# Substitutions in a minibinder against aldoketomutase

Target, an aldoketomutase from Alphaproteobacteria: MADKDAAKGVRPSVYGFGIGVSDLKRSNAFYTELLGMKRVMDFSLSHMDEIVLLYPDGGSSLVLMHWTDGSTRDYANNPVKIVVRLEDPKAVADKIRAAGYRIIREPEPAPEVGGFIVGFAKDPDGYLVELLDAKQS

Starting minibinder, 68 residues: DDELVDYLYKEFSKLPKEYQWENLTAKEIVKLLDKKEKEILKKVKKSQKKFVRAVFDVVKQFVRARYS

Predicted starting complex, target first:
């Protein structure tokens, strides 16, 4: 019988990931006010400021990063896709649009993935955000 | 729950200055976080404990990544 604590301690996972953002306040508002994530911690490091976001009840963390050391950063339109599962992706897309951000695809059934609801939006720096319905597995 | 999340965020925002984290190792900071977690778990509803533990786990892990 495997040791429950040992198995728990060695299981790899994607714990979180960071994205560079040009404006922490603006990106925090996007992910918290529109996408419903929660801000749980800030870090002020010597070379950057960070905001740690997560959804209640688990999942990977999203870290918003903004460099403060005078270095040049290209925050715009990086080829990164952020995928979120939402209770109501259509309602979230409406909020994103009302806030003035671009909707690439309305959350609708997508034949190419078996009819699952899939939407796409752009965040304030142009990161692609894929909007999935949490009620689908 | 929004009230719980706001409470935890406010508590975490105070800790770096309160404990002078810049002068501590990651191991020392995690020990302080363990103590704070225990205190908070005594105050919250049973239904909230899983979320509190998850948030503390996130914070401890990022502390380990950012401090020696």
């Amino acid at each position: 019988m495997a040791d429950k604590d040992a198995a728990k301690g060695v299981r790899p996972s994607v714990y979180g990931f960071g994205i560079g953002v040009s404006d922490l306040k603006r990106s925090n508002a996007f992910y918290t006010e529109l996408l419903g994530m929660k801000r749980v911690m800030d870090f002020s490091l010597s070379h950057m400021d960070e905001i740690v976001l997560l959804y209640p009840d688990g999942g990977s963390s999203l870290v918003l990063m903004h460099w403060t050391d005078g270095s040049t950063r290209d925050y715009a339109n990086n080829p990164v896709k952020i995928v979120v599962r939402l209770e109501d992706p259509k309602a979230v897309a409406d909020k994103i649009r009302a806030a003035g951000y671009r909707i690439i695809r309305e959350p609708e059934p997508a034949p190419e993935v078996g009819g699952f609801i899939v939407g796409f939006a752009k965040d304030p720096d142009g990161y692609l955000v894929e909007l999935l319905d949490a009620k689908q597995s | 729950d929004d009230e719980l999340v706001d409470y935890l965020y406010k508590e975490f925002s105070k800790l770096p200055k309160e404990y002078q984290w810049e002068n501590l190792t990651a191991k020392e900071i995690v020990k302080l976080l363990d103590k704070k977690e225990k205190e908070i778990l005594k105050k919250v509803k049973k239904s909230q404990k899983k979320f509190v533990r998850a948030v503390f786990d996130v914070v401890k892990q990022f502390v380990r990544a950012r401090y020696s």

The site comprised target strands carrying K38 to F43, E50, V52, L54, S61 and V63, together with loop residues Y15, L45 and Y55 to S60. The binder met it mainly through helices 1 and 3. All structures and outcomes here were computed, and none was measured. Each round made one substitution in the incumbent, the best design up to that point.

## Round 1: F12W

Relative to the incumbent, F12W weakened the predicted interaction. In helix 1, F12 had rested against target M41. The tryptophan variant could not be placed reliably, so crowding by its larger ring is only a possible cause.

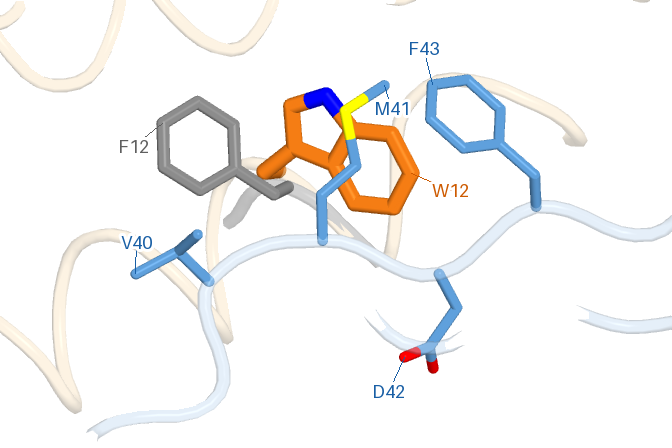
F12W near target V40 to F43, with the old side chain gray, the new one orange and target residues blue. The close-ups each come from a single predicted structure, whose polar contacts are dashed; the text counts only contacts that most of the models share.

## Round 2: Y9N

Predicted affinity declined with Y9N. Y9, in helix 1, had lain along target R39 to D42 and hydrogen-bonded to R39 and D42. The variant's pose was uncertain, but asparagine is probably too short to cover that stretch.

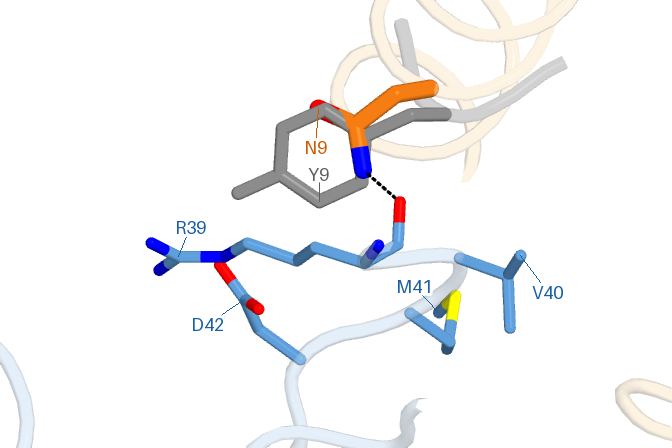
Y9N beside target R39, V40, M41 and D42.

## Round 3: A54R

The A54R variant was predicted to bind more tightly and became the incumbent. Alanine at this helix 3 position had made no lasting contact. Arginine reached target L54 and G58 and hydrogen-bonded to the backbone of Y55, P56, G58 and G59. Its long reach and multiple donor groups likely suited the loop's exposed carbonyls.

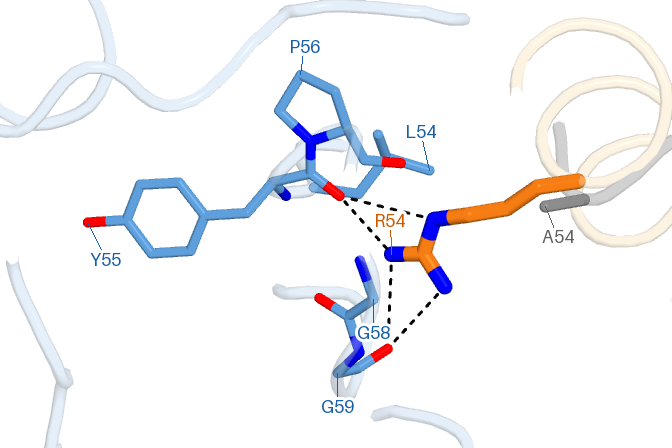
A54R with target L54, Y55, P56, G58 and G59.

## Round 4: Q61N

Q61N made the modelled interaction neither stronger nor weaker, and Q61 stayed. Both amides leaned on target Y15 from helix 3. The shorter asparagine added a hydrogen bond to it, perhaps worth little more than a bond to water.

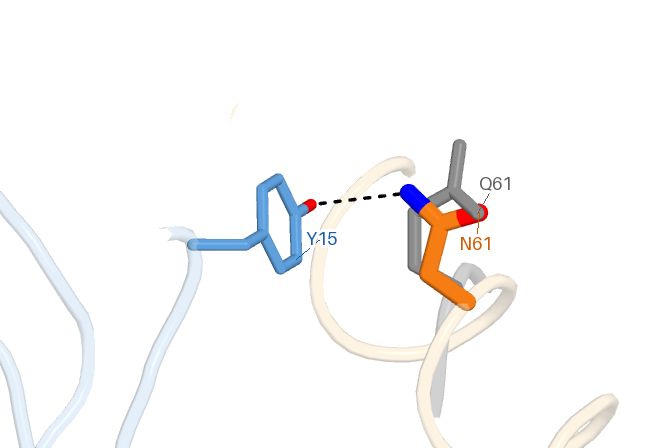
Q61N next to target Y15.

## Round 5: Y9K

Computed affinity fell below the incumbent's with Y9K. Lysine lost the tyrosine's hydrogen bonds and touched only target R39. It also put a positive charge near that arginine, so repulsion may have compounded the loss.

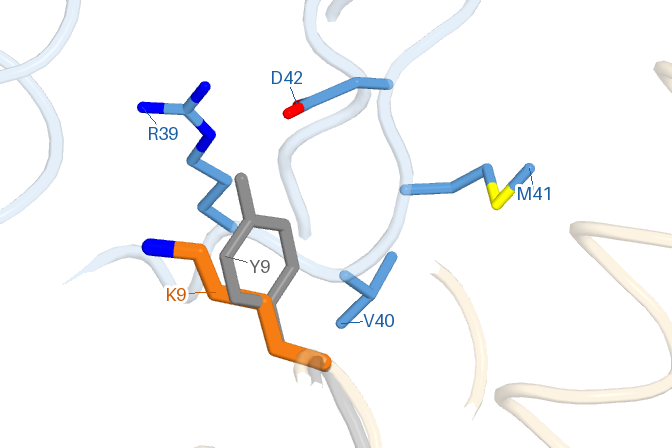
Y9K alongside target R39 to D42.

## Round 6: Y9I

The Y9I variant was expected to bind less tightly than the incumbent. Isoleucine also reached only target R39, without hydrogen bonds. Since an uncharged side chain lost ground too, tyrosine's advantage probably lay in combining broad coverage with hydrogen bonding.

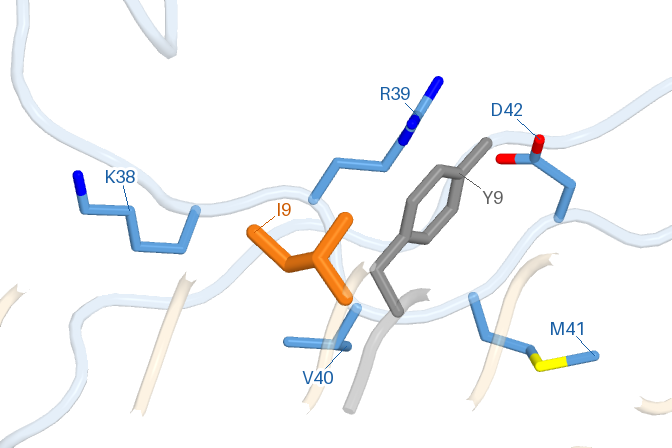
Y9I with target K38 to D42.

## Round 7: V55E

V55E made the predicted interaction far weaker. V55, in helix 3, had formed a hydrophobic contact with target V40. No dependable pose emerged for the variant, though burying a carboxylate against a nonpolar surface would plausibly be costly.

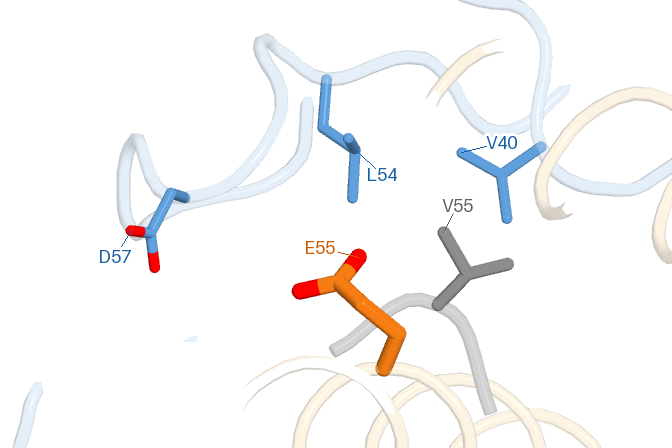
V55E near target V40, L54 and D57.

## Round 8: F62I

Predicted affinity stayed about level with F62I, which was not kept. From helix 3, F62 had contacted target F43, V52, S61 and V63. Isoleucine retained only F43 and V52, and binder R66 lost its contact with target F43. The ring's extra reach apparently offered little net benefit.

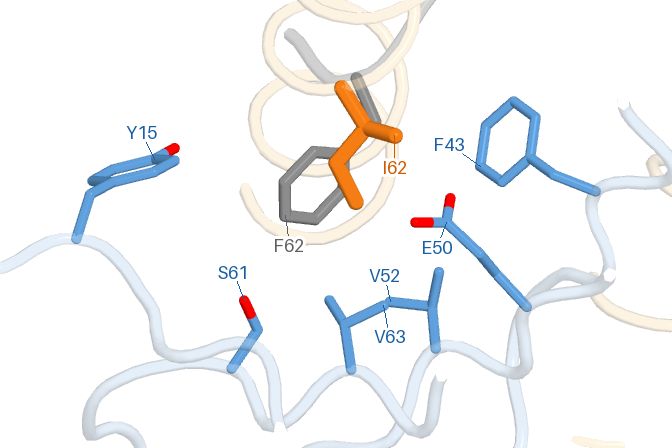
F62I among target Y15, F43, E50, V52, S61 and V63.

## Round 9: F51I

The F51I variant was predicted to bind far more tightly and was carried forward. Both side chains met target P56 from helix 3, but contacts shifted elsewhere. Binder V5 gained target P56, binder F62 gained target Y15, and binder R54 left target L54. The salt bridge to target K38 passed from binder D2 to D6. The smaller side chain may have let the helices settle differently, although these shifts do not clearly explain so large a gain.

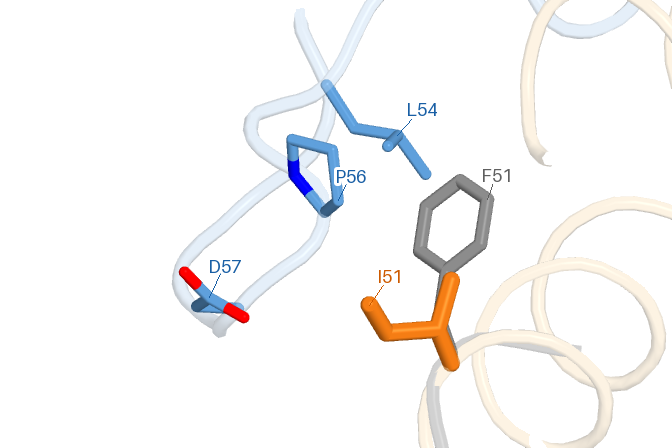
F51I beside target L54, P56 and D57.

## Round 10: F62A

F62A strengthened the modelled interaction and joined the incumbent. Phenylalanine had touched target Y15, F43, V52, S61 and V63, whereas alanine touched only F43. Lost contacts do not explain an improvement; possibly the ring had fitted only under strain.

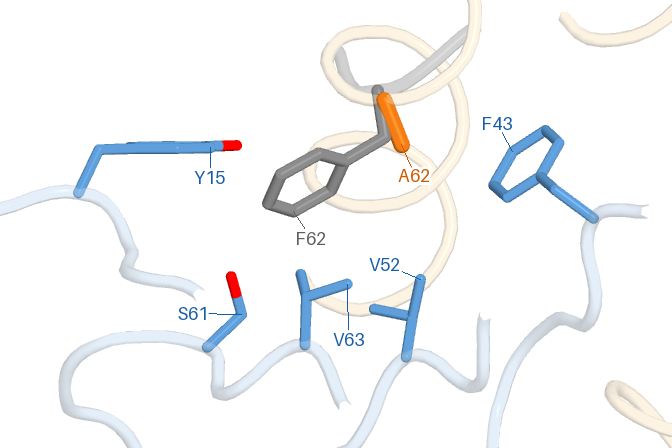
F62A with target Y15, F43, V52, S61 and V63.

## Round 11: R66F

Expected affinity dropped with R66F. In helix 3, R66 had lain against target F43 and L45 while forming a salt bridge with E50. Phenylalanine touched the same residues but could not pair with the acid, suggesting that the charge mattered.

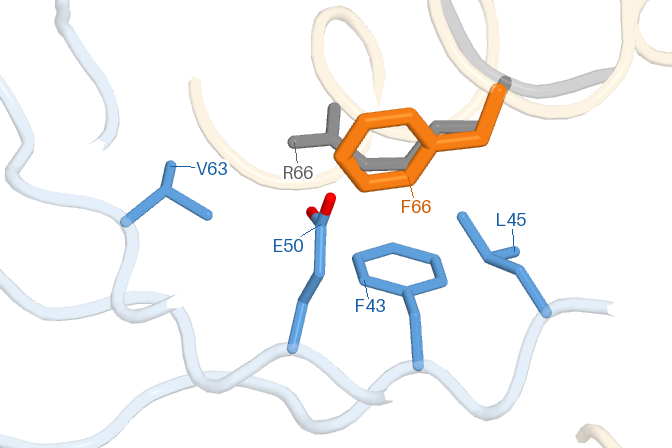
R66F near target F43, L45, E50 and V63.

## Round 12: P16L

The P16L variant was predicted to bind about as tightly as the incumbent, and proline stayed. This helix 1 residue had only grazed target M41, and leucine found no consistent contact, so little changed at the interface.

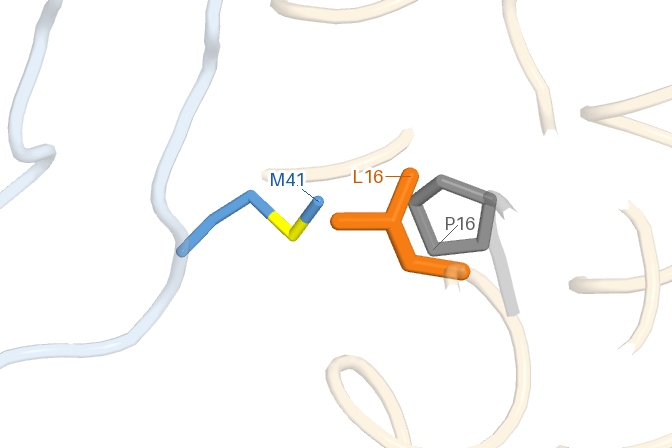
P16L near target M41.

## Round 13: F12N

Relative to the incumbent, F12N made the computed interaction stronger, and it was adopted. Asparagine merely brushed target V40 and M41, giving up the ring's firmer contact with M41, while binder P16 now settled against that methionine. Together with the tryptophan result, this suggests that less bulk at position 12 let helix 1 sit better.

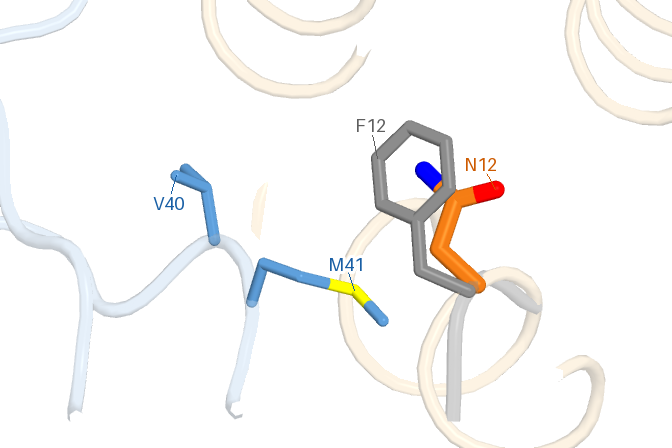
F12N beside target V40 and M41.

## Round 14: A62T

Modelled affinity declined with A62T. Threonine kept alanine's contact with target F43. Binder W21 gained target F43 and binder Y67 gained target L45, but binder R66 lost F43, as it had with isoleucine at position 62. A beta-branched side chain here may nudge the arginine aside.

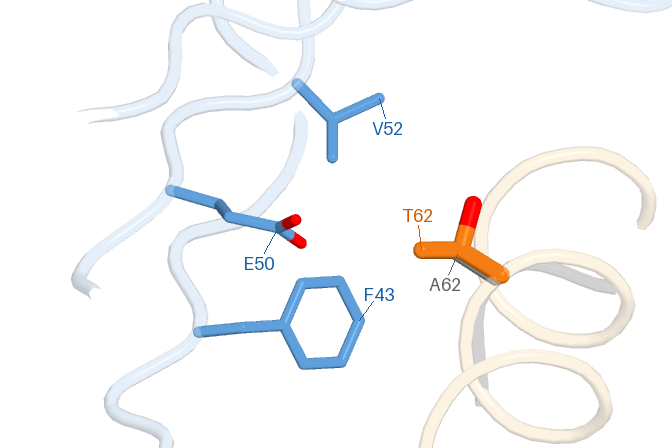
A62T with target F43, E50 and V52.

## Round 15: V63W

The V63W variant was predicted to bind far less tightly than the incumbent. Binder V63, in helix 3, had touched target F43, and tryptophan extended to M41 as well. Binder R54, V59 and Y67 gained target L54, V40 and L45, respectively, but binder loop residue W21 lost M41. The new ring probably displaced it, at a cost the added contacts did not repay.

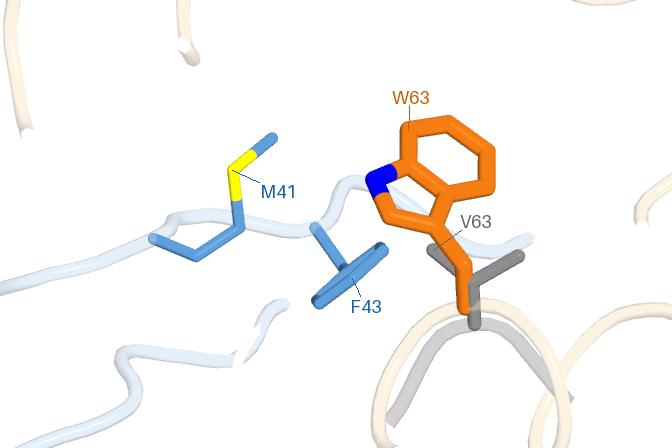
V63W against target M41 and F43.

## Round 16: D57S

D57S left the predicted interaction essentially unchanged and was not adopted. Like aspartate, serine at this helix 3 position held target Y15 through both backbone and side-chain hydrogen bonds, so the negative charge seemed dispensable.

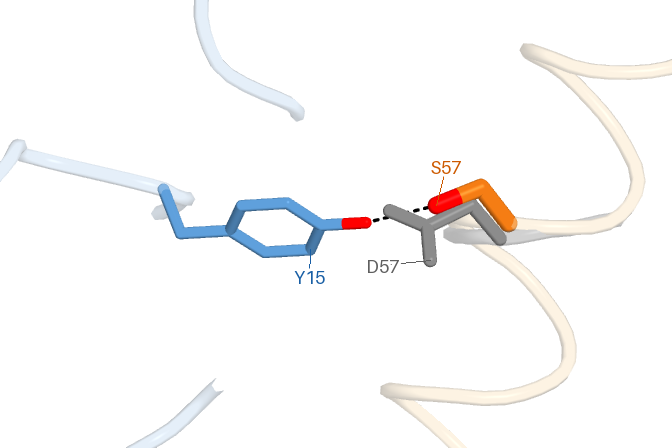
D57S next to target Y15.

## Round 17: Q48E

Computed affinity showed no real departure from the incumbent's with Q48E, and Q48 remained. Neither side chain at this helix 3 position engaged the target consistently, which probably left the added charge without a partner.

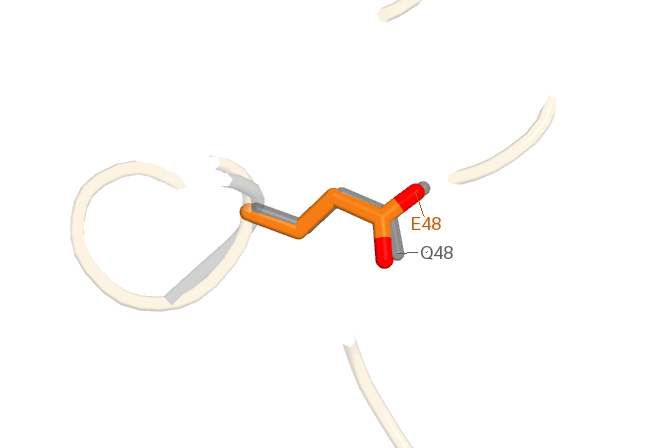
Q48E, with no target residue close enough to be drawn.

## Round 18: V63Y

The V63Y variant was expected to bind far less tightly than the incumbent. Like tryptophan, tyrosine reached beyond target F43 to M41, and binder Y67 gained target L45. Both binder P16 and W21 lost M41, again suggesting that a large ring disrupted the fit around the methionine.

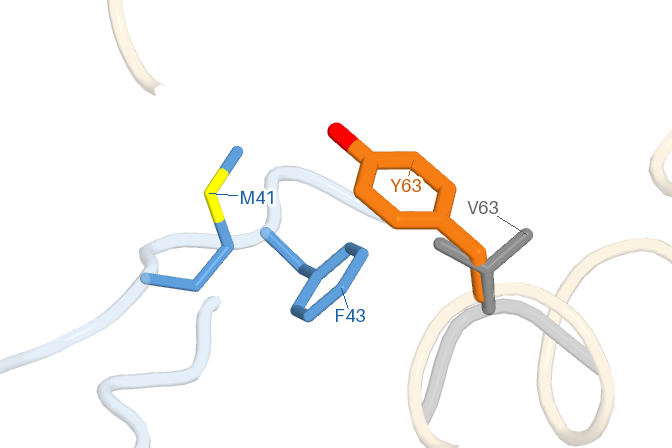
V63Y against target M41 and F43.

## The resulting design

The best design carried A54R, F51I, F62A and F12N, and its predicted binding was far stronger than that of the start.

Final sequence: DDELVDYLYKENSKLPKEYQWENLTAKEIVKLLDKKEKEILKKVKKSQKKIVRRVFDVVKQAVRARYS

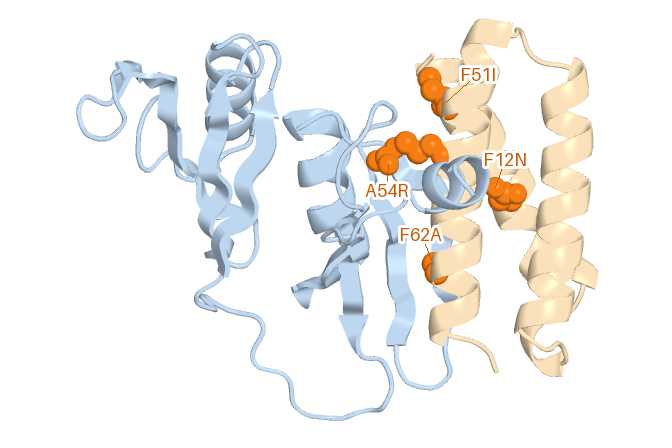
The whole final complex, with the target pale blue, the binder pale orange and side chains that differ from the start as orange spheres.

## What this target wants from a binder

The predictions favor tyrosine at binder position 9, covering target R39 to D42, and arginines at 54 and 66, which engage the backbone of the target's Y55 to G59 loop and its E50 carboxylate, respectively. They favor compact hydrophobic residues at binder 51, 55 and 63, facing target P56, V40 and F43. Small side chains are preferred at binder 62 (alanine) and 12 (asparagine), with binder P16 and W21 covering target M41. Near target Y15, binder 57 accepts aspartate or serine, and 61 accepts either amide.

The predictions disfavor replacing binder Y9, putting an acid at 55, trading the arginine at 66 for phenylalanine, enlarging alanine 62 to threonine, and placing large aromatic rings at 12 or especially 63. On this surface, they often favor a compact side chain over one that touches more of the target.